# Tuning a minibinder against ATG10

The surface this binder covers on its target, the ubiquitin-like-conjugating enzyme ATG10 from Mucorineae, is a patch of helices and loops where nonpolar side chains lie among polar ones. The binder has 66 residues and lays two helices across it. Nothing here rests on measurement: every structure and every outcome is predicted.

Target sequence: MSLSTQTEFEERLLSFYNDVNACALEPTKWSWETTATLFSKQSYLKKTAFVLLETRLNEAEADETVEEDQDPASAYALPAQQTVQLEHHIVYSTSYQVPVLYFRAFYLDGTPLSQDEIYQSIVPKSQQDVALSQSDHPLLGTPYWYIHPCQTRTAMETVQFEKQDYIKTWLSIFGPPVQCQLPLAMFLKS

Starting binder: MSEEEEREEEEEKLIKSFFEYKFKLARQLREKIGKGNKEEDKTIASAAQYIEDYMREELRKVRRRR

Here is the predicted structure of the unmutated complex.
């Protein structure tokens, strides 16, 4: 199933927006964003969350013995985890006719995470071969990371789902590699 | 039945539905492997594997709470 137009995408996006934000278990809600130019108006979803990420000190050497030598007590002001502002955007790609998941990650002082830090702290250990790209956000014009959409149409044509569940299904596949999870309540059949 | 037992039962239903949904997606993705080009197969296989590993991790969390 493809989304031939921005309008079709926004219809599916609205269905997802209403469903996900109705789930009371998550404090983080998606916001509906609109970018308007003189001749066009395009909507997307944005979610901002503050997540506590582990400091990854060479996981192969982070056993109990090394842990005591590298305990925060030896440096004491160094946290074992850091708070990161994680921002996800669901944006339509006219070229691929599918959604694309853009994201950014910042420390609380506004410093962006590097590519190495993103793979170390955001991408799960089992998904380290995920191919992340960085380019200008199609609506905002500033750099964002994203999972390249070249495989998205094939995946969405493979799985079965109701039309209104497109974004839920898509995010269930492509969200986890970049810590974009759906609340459990989204998976109940009413 | 206590309120705690009702909450536990509802949570179990949510978790079961979550696993059923995710396993279905992973199976459908794996059925496509070998039918596309090499890059497509790699991406689909990685996505399916991550879904399965994520589900395993979530199952461990559920069992620890019991």
């Amino acid at each position: 199933m493809s989304l031939s137009t921005q309008t079709e995408f926004e219809e599916r996006l609205l269905s997802f927006y209403n469903d996900v934000n109705a789930c009371a278990l998550e404090p983080t809600k998606w916001s509906w964003e609109t970018t308007a130019t003189l001749f066009s108006k395009q909507s997307y979803l944005k979610k901002t969350a503050f997540v506590l990420l582990e400091t990854r000190l060479n996981e192969a050497e982070a056993d109990e013995t090394v842990e005591e030598d590298q305990d925060p007590a030896s440096a004491y002001a160094l946290p074992a985890q850091q708070t990161v502002q994680l921002e996800h955007h669901i944006v339509y790609s006219t070229s691929y006719q599918v959604p694309v998941l853009y994201f950014r990650a910042f420390y609380l002082d506004g410093t962006p995470l590097s590519q190495d830090e993103i793979y170390q702290s955001i991408v799960p250990k089992s998904q380290q071969d995920v191919a992340l790209s960085q380019s200008d956000h199609p609506l905002l014009g500033t750099p964002y990371w994203y999972i390249h959409p070249c495989q998205t149409r094939t995946a969405m044509e493979t799985v079965q789902f109701e039309k209104q569940d497109y974004i839920k299904t898509w995010l269930s596949i492509f969200g986890p590699p970049v810590q974009c999870q759906l609340p459990l309540a989204m998976f109940l059949k009413s | 039945m206590s309120e705690e037992e009702e909450r536990e039962e509802e949570e179990e239903k949510l978790i079961k539905s979550f696993f059923e949904y995710k396993f279905k997606l992973a199976r459908q993705l794996r059925e496509k492997i070998g039918k596309g080009n090499k890059e497509e197969d790699k991406t689909i296989a990685s996505a399916a594997q991550y879904i399965e590993d994520y589900m395993r991790e979530e199952l461990r969390k559920v069992r620890r709470r019991r």

On binder helix 1, Leu14, Ser17 and Phe18 cover the target's Leu184, Ala185, Phe187 and Leu188 between them. Tyr21 and Lys22 meet target Ser172 and Phe187, while Leu25, Gln28 and Leu29 gather around target Val159. Helix 2 reaches target Gln151, the loop around Gln127, and Pro176, Pro177 and Gln181. Each design is made from, and compared with, the working design, meaning the best so far. At first, that is the starting binder.

1. Say we engineer L25M into the binder. Is the prediction a gain, a loss, or no real change in binding? Result: a loss. Leu25 rests against target Val159. Methionine keeps that contact and reaches target Ile173, but binder Tyr21 loses its packing with Ser172, as does binder Gln28 with Val159. The longer side chain may unsettle its neighbours, and leucine stays.

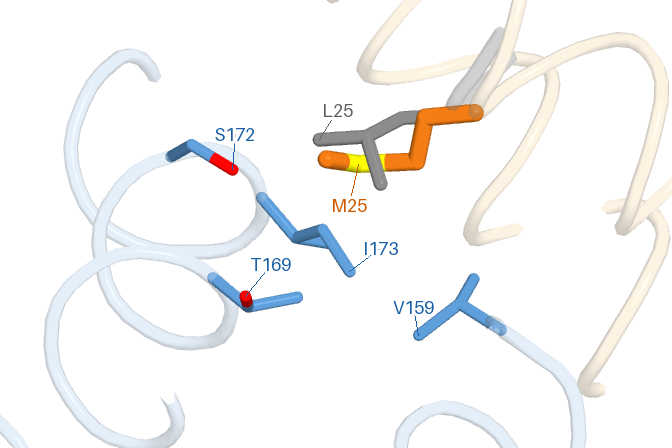
L25M, with the old side chain in gray, the new one in orange, and target Val159, Thr169, Ser172 and Ile173 in blue. Here and below, any dashes link polar atoms that lie close in one sampled model; the text follows the consensus of the predictions, so the two can differ.

2. Weaker or stronger in the model: the binder with Y21Q and Y54L? Result: much weaker. Tyr21 lies against target Lys168, Ser172 and Phe187, and Tyr54, on helix 2, touches target Gln181. The variant cannot be placed reliably on the target. Removing two rings plausibly costs packing surface, but the blame cannot be divided between the mutations.

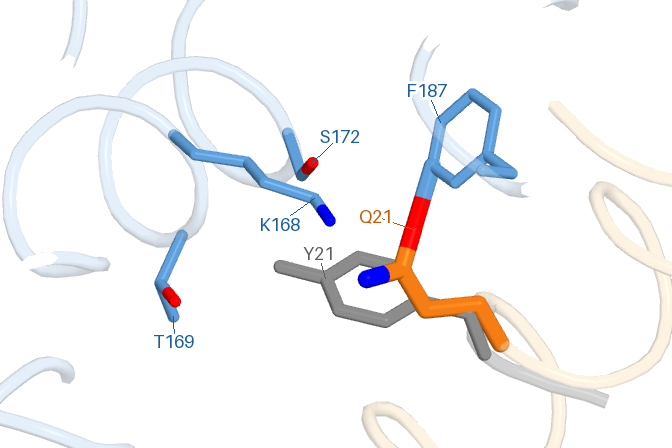
Y21Q beside target Lys168, Thr169, Ser172 and Phe187.

3. What does Q28E do to predicted binding? Result: it weakens binding. Gln28 touches target Val159 and hydrogen-bonds to the backbone of Gln160. Glutamate keeps a bond to that backbone but packs against Gln160 instead. New contacts from binder Lys24 to target Gln160 and from binder Asp53 to target Gln127 do not compensate. Perhaps a negative charge sits poorly beside the nonpolar valine.

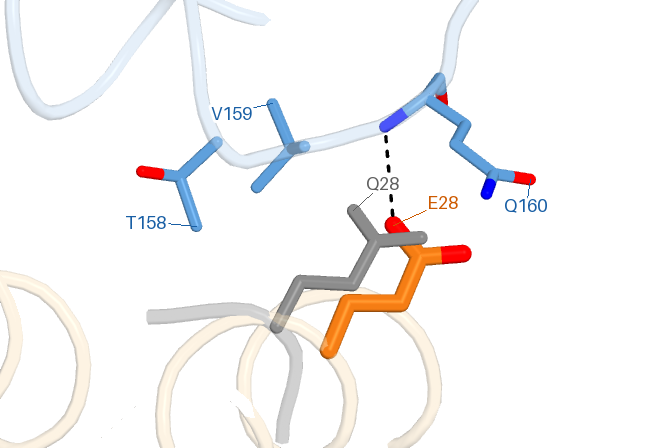
Q28E with target Thr158, Val159 and Gln160.

4. Would you keep the L25F variant or drop it? Result: drop it; predicted binding suffers badly. Leucine's contact with target Val159 gives way to a model with no dependable binding position. A rigid ring may be too bulky here, although no contacts are available to confirm this.

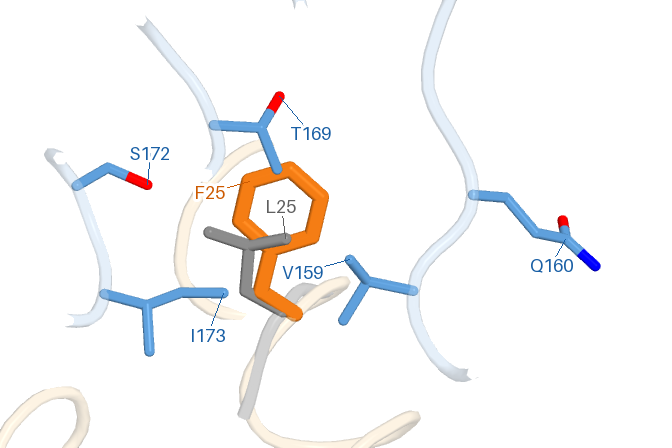
L25F among target Val159, Gln160, Thr169, Ser172 and Ile173.

5. Does pairing F18Y with K32D hurt or help predicted binding? Result: it hurts. Phe18 sits against target Leu184 and Phe187, while Lys32, farther along helix 1, leans on target Thr158. One mutation adds a hydroxyl, and the other shortens a side chain and reverses its charge. The variant's placement is uncertain, and this design alone cannot say which matters.

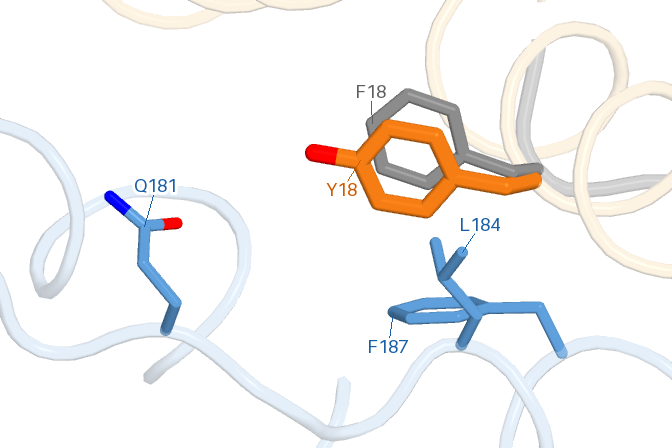
F18Y near target Gln181, Leu184 and Phe187.

6. What do L29K and E40R do to the computed strength of the complex? Result: they weaken it greatly. Leu29 contacts target Val159, whereas Glu40, on helix 2, only grazes target Gln151 and Thr154. No trustworthy complex emerges for the variant. Putting a charge into a nonpolar contact is a plausible cause, but neither mutation is tested alone.

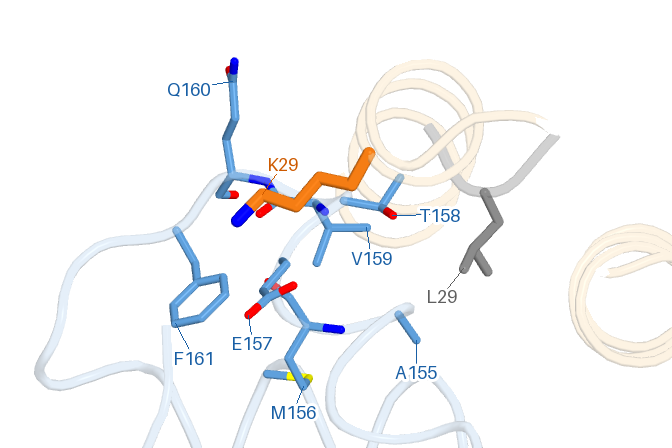
L29K, overlaid on the working design's pose, with the target stretch from Ala155 to Phe161.

7. Say we introduce F18Y by itself. Gain, loss, or no real change in predicted binding? Result: no real change. Tyrosine meets target Leu184 and Phe187 as phenylalanine does, though binder Tyr50 loses touch with target Pro177. Either ring seems to serve, which points to K32D, alone or in combination, as the trouble in design 5. The working design keeps Phe18.

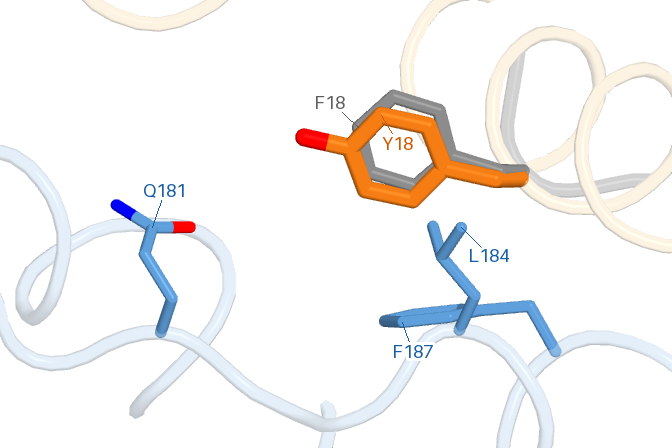
F18Y alongside target Gln181, Leu184 and Phe187.

8. Is the binder with T43W predicted to bind more weakly or more strongly? Result: more weakly. Thr43, on helix 2, touches target Gln151. Tryptophan retains that contact and extends to target Ala155 and Phe174. The contacts do not explain the loss, a reminder that touching more of the target need not improve a design.

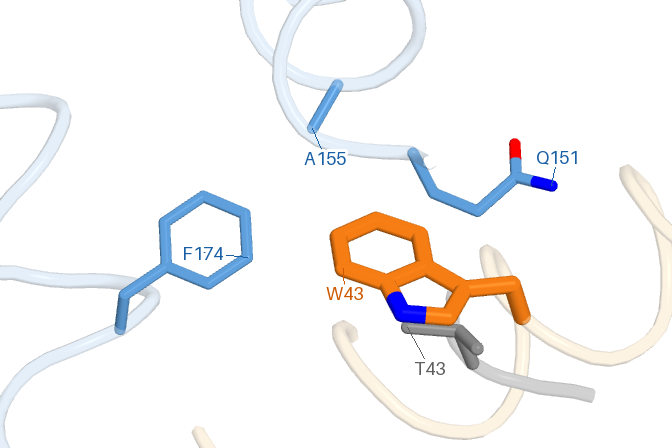
T43W with target Gln151, Ala155 and Phe174.

9. What does K22R do to modelled binding? Result: it strengthens binding, and Arg22 joins the working design. Lys22 hydrogen-bonds to the backbone of target Ser172 and lies against Phe187. Arginine keeps only the Phe187 contact, and binder Phe18 loses its own contact with that ring. The positive charge is preserved in a longer side chain with a flat tip, but the contacts offer no clear reason for the gain.

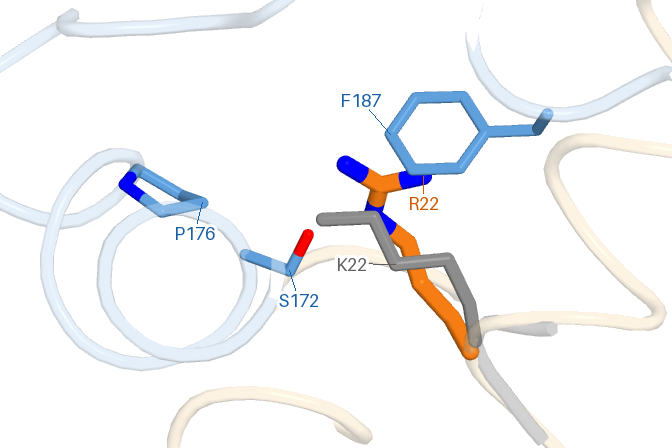
K22R beside target Ser172, Pro176 and Phe187.

10. Would you keep or drop the L25A variant? Result: drop it; expected binding falls sharply. Alanine is probably too short to replace leucine against target Val159, and the variant finds no convincing placement. With methionine and phenylalanine also faring worse, this site appears to need leucine's particular size and branched shape.

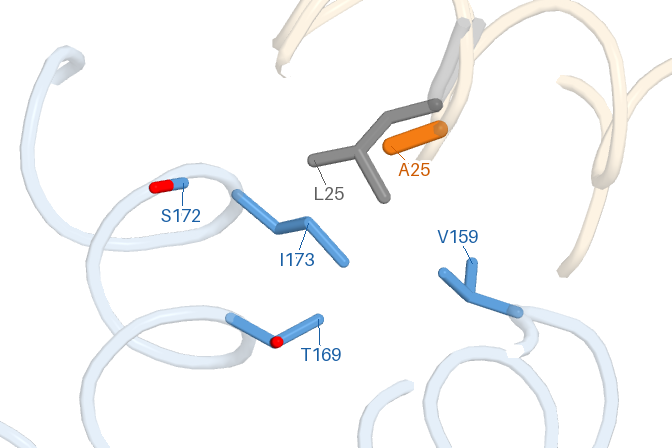
L25A with target Val159, Thr169, Ser172 and Ile173.

11. Does Y21W hurt or help predicted binding to the target? Result: it hurts. Like tyrosine, tryptophan contacts target Lys168 and Phe187. It also reaches target Asp165 and trades packing against Ser172 for a hydrogen bond, while binder Phe18 regains Phe187. The double ring may fit less comfortably, although the contacts show no obvious penalty.

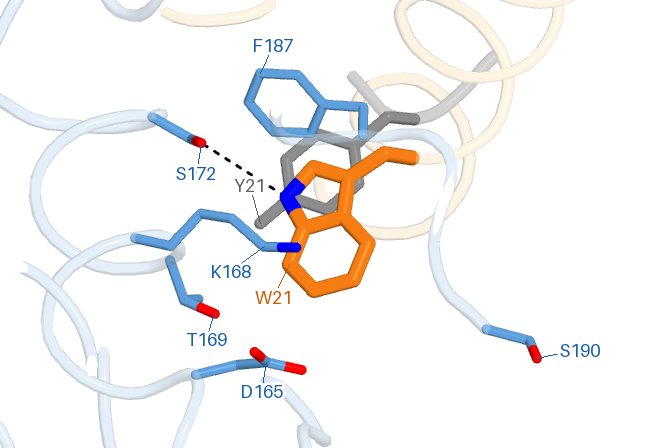
Y21W among target Asp165, Lys168, Ser172 and Phe187.

12. What does Y50W do to the modelled strength of the complex? Result: nothing notable. In the current working design, Tyr50 on helix 2 nestles against target Val130, Phe174 and Pro177, and its backbone hydrogen-bonds to Gln127. Tryptophan keeps all this, adding packing with Gln127 and a hydrogen bond to Asp129. Elsewhere, binder Phe18 regains target Phe187, but binder Tyr21 and Ile44 lose their packing with target Ser172 and Thr158, respectively. The changes may cancel, and Tyr50 stays.

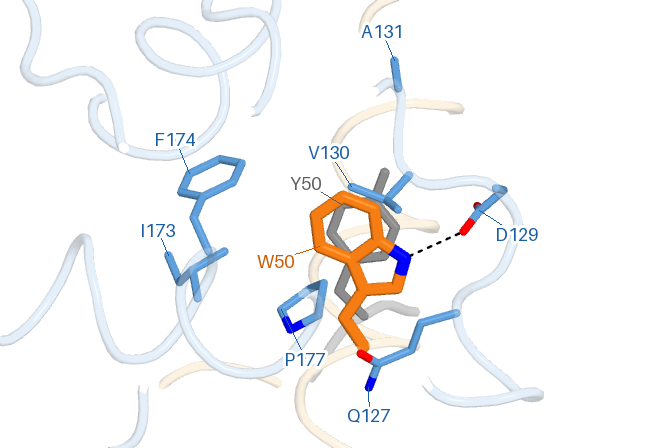
Y50W with target Gln127, Asp129, Val130, Phe174 and Pro177.

13. Say we build I15L into the binder. Gain, loss, or no real change in computed binding? Result: a gain, and Leu15 is carried forward. Both isoleucine and leucine merely brush target Leu184 from helix 1, and binder Ile44 loses its contact with target Thr158. The interface does not account for the improvement. Leucine's greater tendency to form helices is one possible explanation.

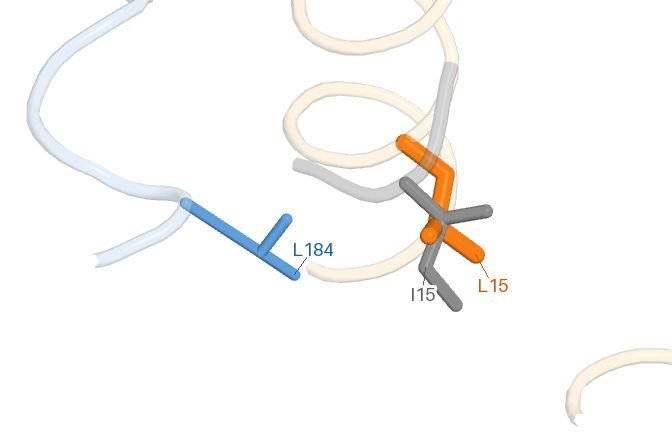
I15L near target Leu184.

14. Weaker or stronger, by prediction: the binder with Y21F? Result: neither. In this working design, Tyr21 hydrogen-bonds to target Thr169 as well as lying against Lys168, Ser172 and Phe187. Phenylalanine gives up the bond and keeps the packing. This suggests that the six-membered ring does the work and the hydroxyl is dispensable. The working design retains tyrosine.

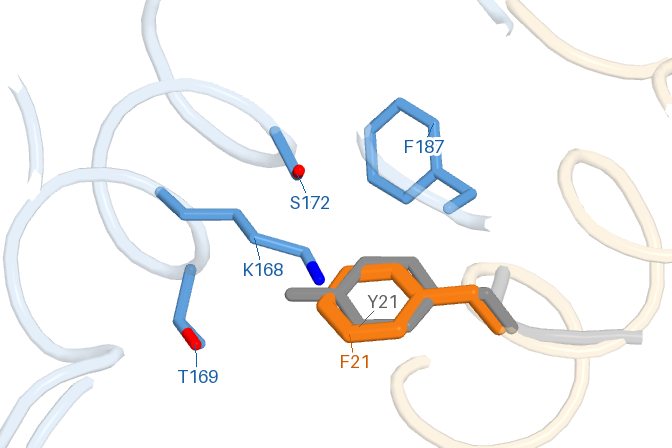
Y21F beside target Lys168, Thr169, Ser172 and Phe187.

15. What do I51V and Y54R together do to predicted binding? Result: they strengthen it, and both helix 2 mutations enter the working design. The smaller Val51 preserves isoleucine's contact with target Ile173. Arg54 lies against target Pro176 and Gln181, as tyrosine does, and adds a hydrogen bond to Gln181. Elsewhere, binder Arg22 leaves target Phe187 to pack against Ser172 and bond to its backbone, and binder Leu25 reaches target Ile173. Binder Tyr50 loses its backbone bond to target Gln127, and binder Asp53 its packing with target Ser126. The new bonds and a resettled interface may explain the gain, but neither mutation can be credited alone.

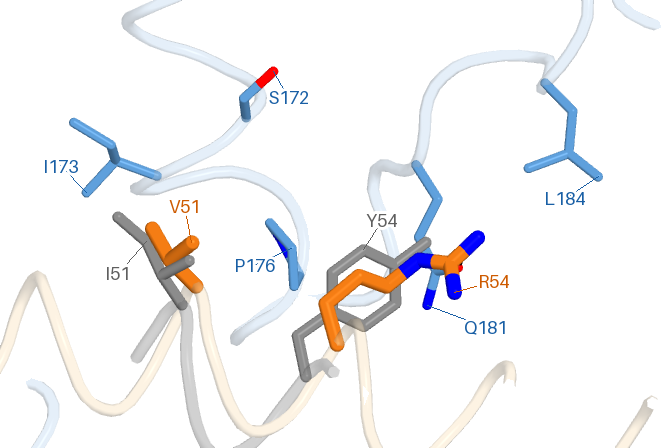
Y54R and I51V with target Ser172, Ile173, Pro176, Gln181 and Leu184.

16. On this new background, would you keep Y50W or drop it? Result: either way; predicted binding hardly shifts. Tyr50 now contacts target Gln127, Phe174 and Pro177 and already hydrogen-bonds to Asp129. Tryptophan adds packing with target Asp129 and Val130, but binder Asp53 and Glu57 lose their hydrogen bonds to target Gln127 and Gln181, respectively. Again the larger ring seems to trade one set of contacts for another, and tyrosine remains.

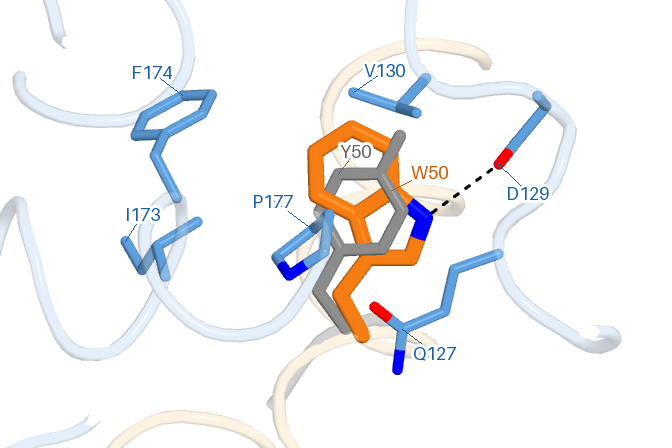
Y50W among target Gln127, Asp129, Val130, Phe174 and Pro177.

17. Is Q28I expected to hurt or help binding? Result: it hurts severely. Gln28 still touches target Val159 and bonds to the Gln160 backbone, whereas the isoleucine variant has no reliable bound arrangement. Isoleucine's side chain cannot form a hydrogen bond. Taken with Q28E, this suggests that the site prefers a polar but uncharged side chain.

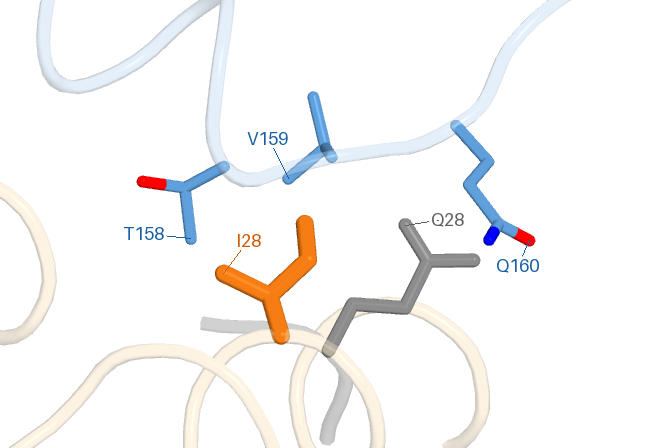
Q28I, overlaid on the working design's pose, with target Thr158, Val159 and Gln160.

The best overall is design 15, which carries I15L, K22R, I51V and Y54R. It is predicted to bind far better than the starting binder, and its interface is modelled with confidence.

Final binder: MSEEEEREEEEEKLLKSFFEYRFKLARQLREKIGKGNKEEDKTIASAAQYVEDRMREELRKVRRRR

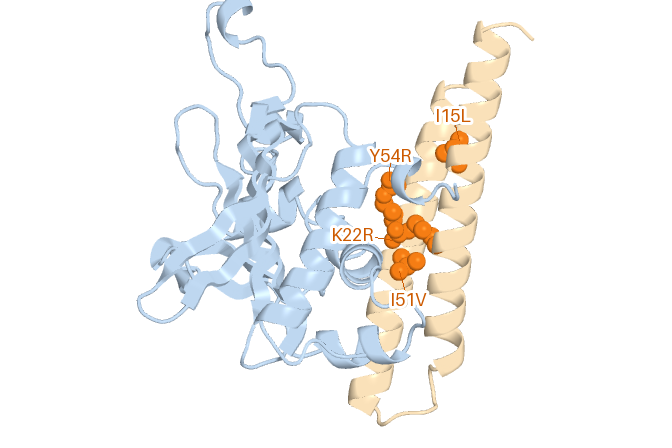
The whole final complex, with the target in pale blue, the binder in pale orange, and the side chains that differ from the start as orange spheres.

So what does this target want from a binder? Along helix 1, the predictions favor nonpolar cover for target Leu184, Phe187 and Leu188, supplied by Leu14 and by single aromatic rings at 18 and 21, where phenylalanine and tyrosine do about equally well. They also favor leucine at 15 and arginine at 22, for reasons the contacts leave open. The area around target Val159 appears the most demanding: keep leucine at binder position 25, glutamine at 28 for the Gln160 backbone and, on the weaker evidence of paired mutations, Leu29 and Lys32.

Along helix 2, the predictions favor tyrosine or tryptophan at 50, between the target's Gln127 loop and Phe174 and Pro177. They also favor Val51 and Arg54 together, facing target Ile173, Pro176 and Gln181. They argue against methionine, phenylalanine or alanine at binder position 25, glutamate or isoleucine at 28, and tryptophan at 21 or 43, even though it reaches more of the target.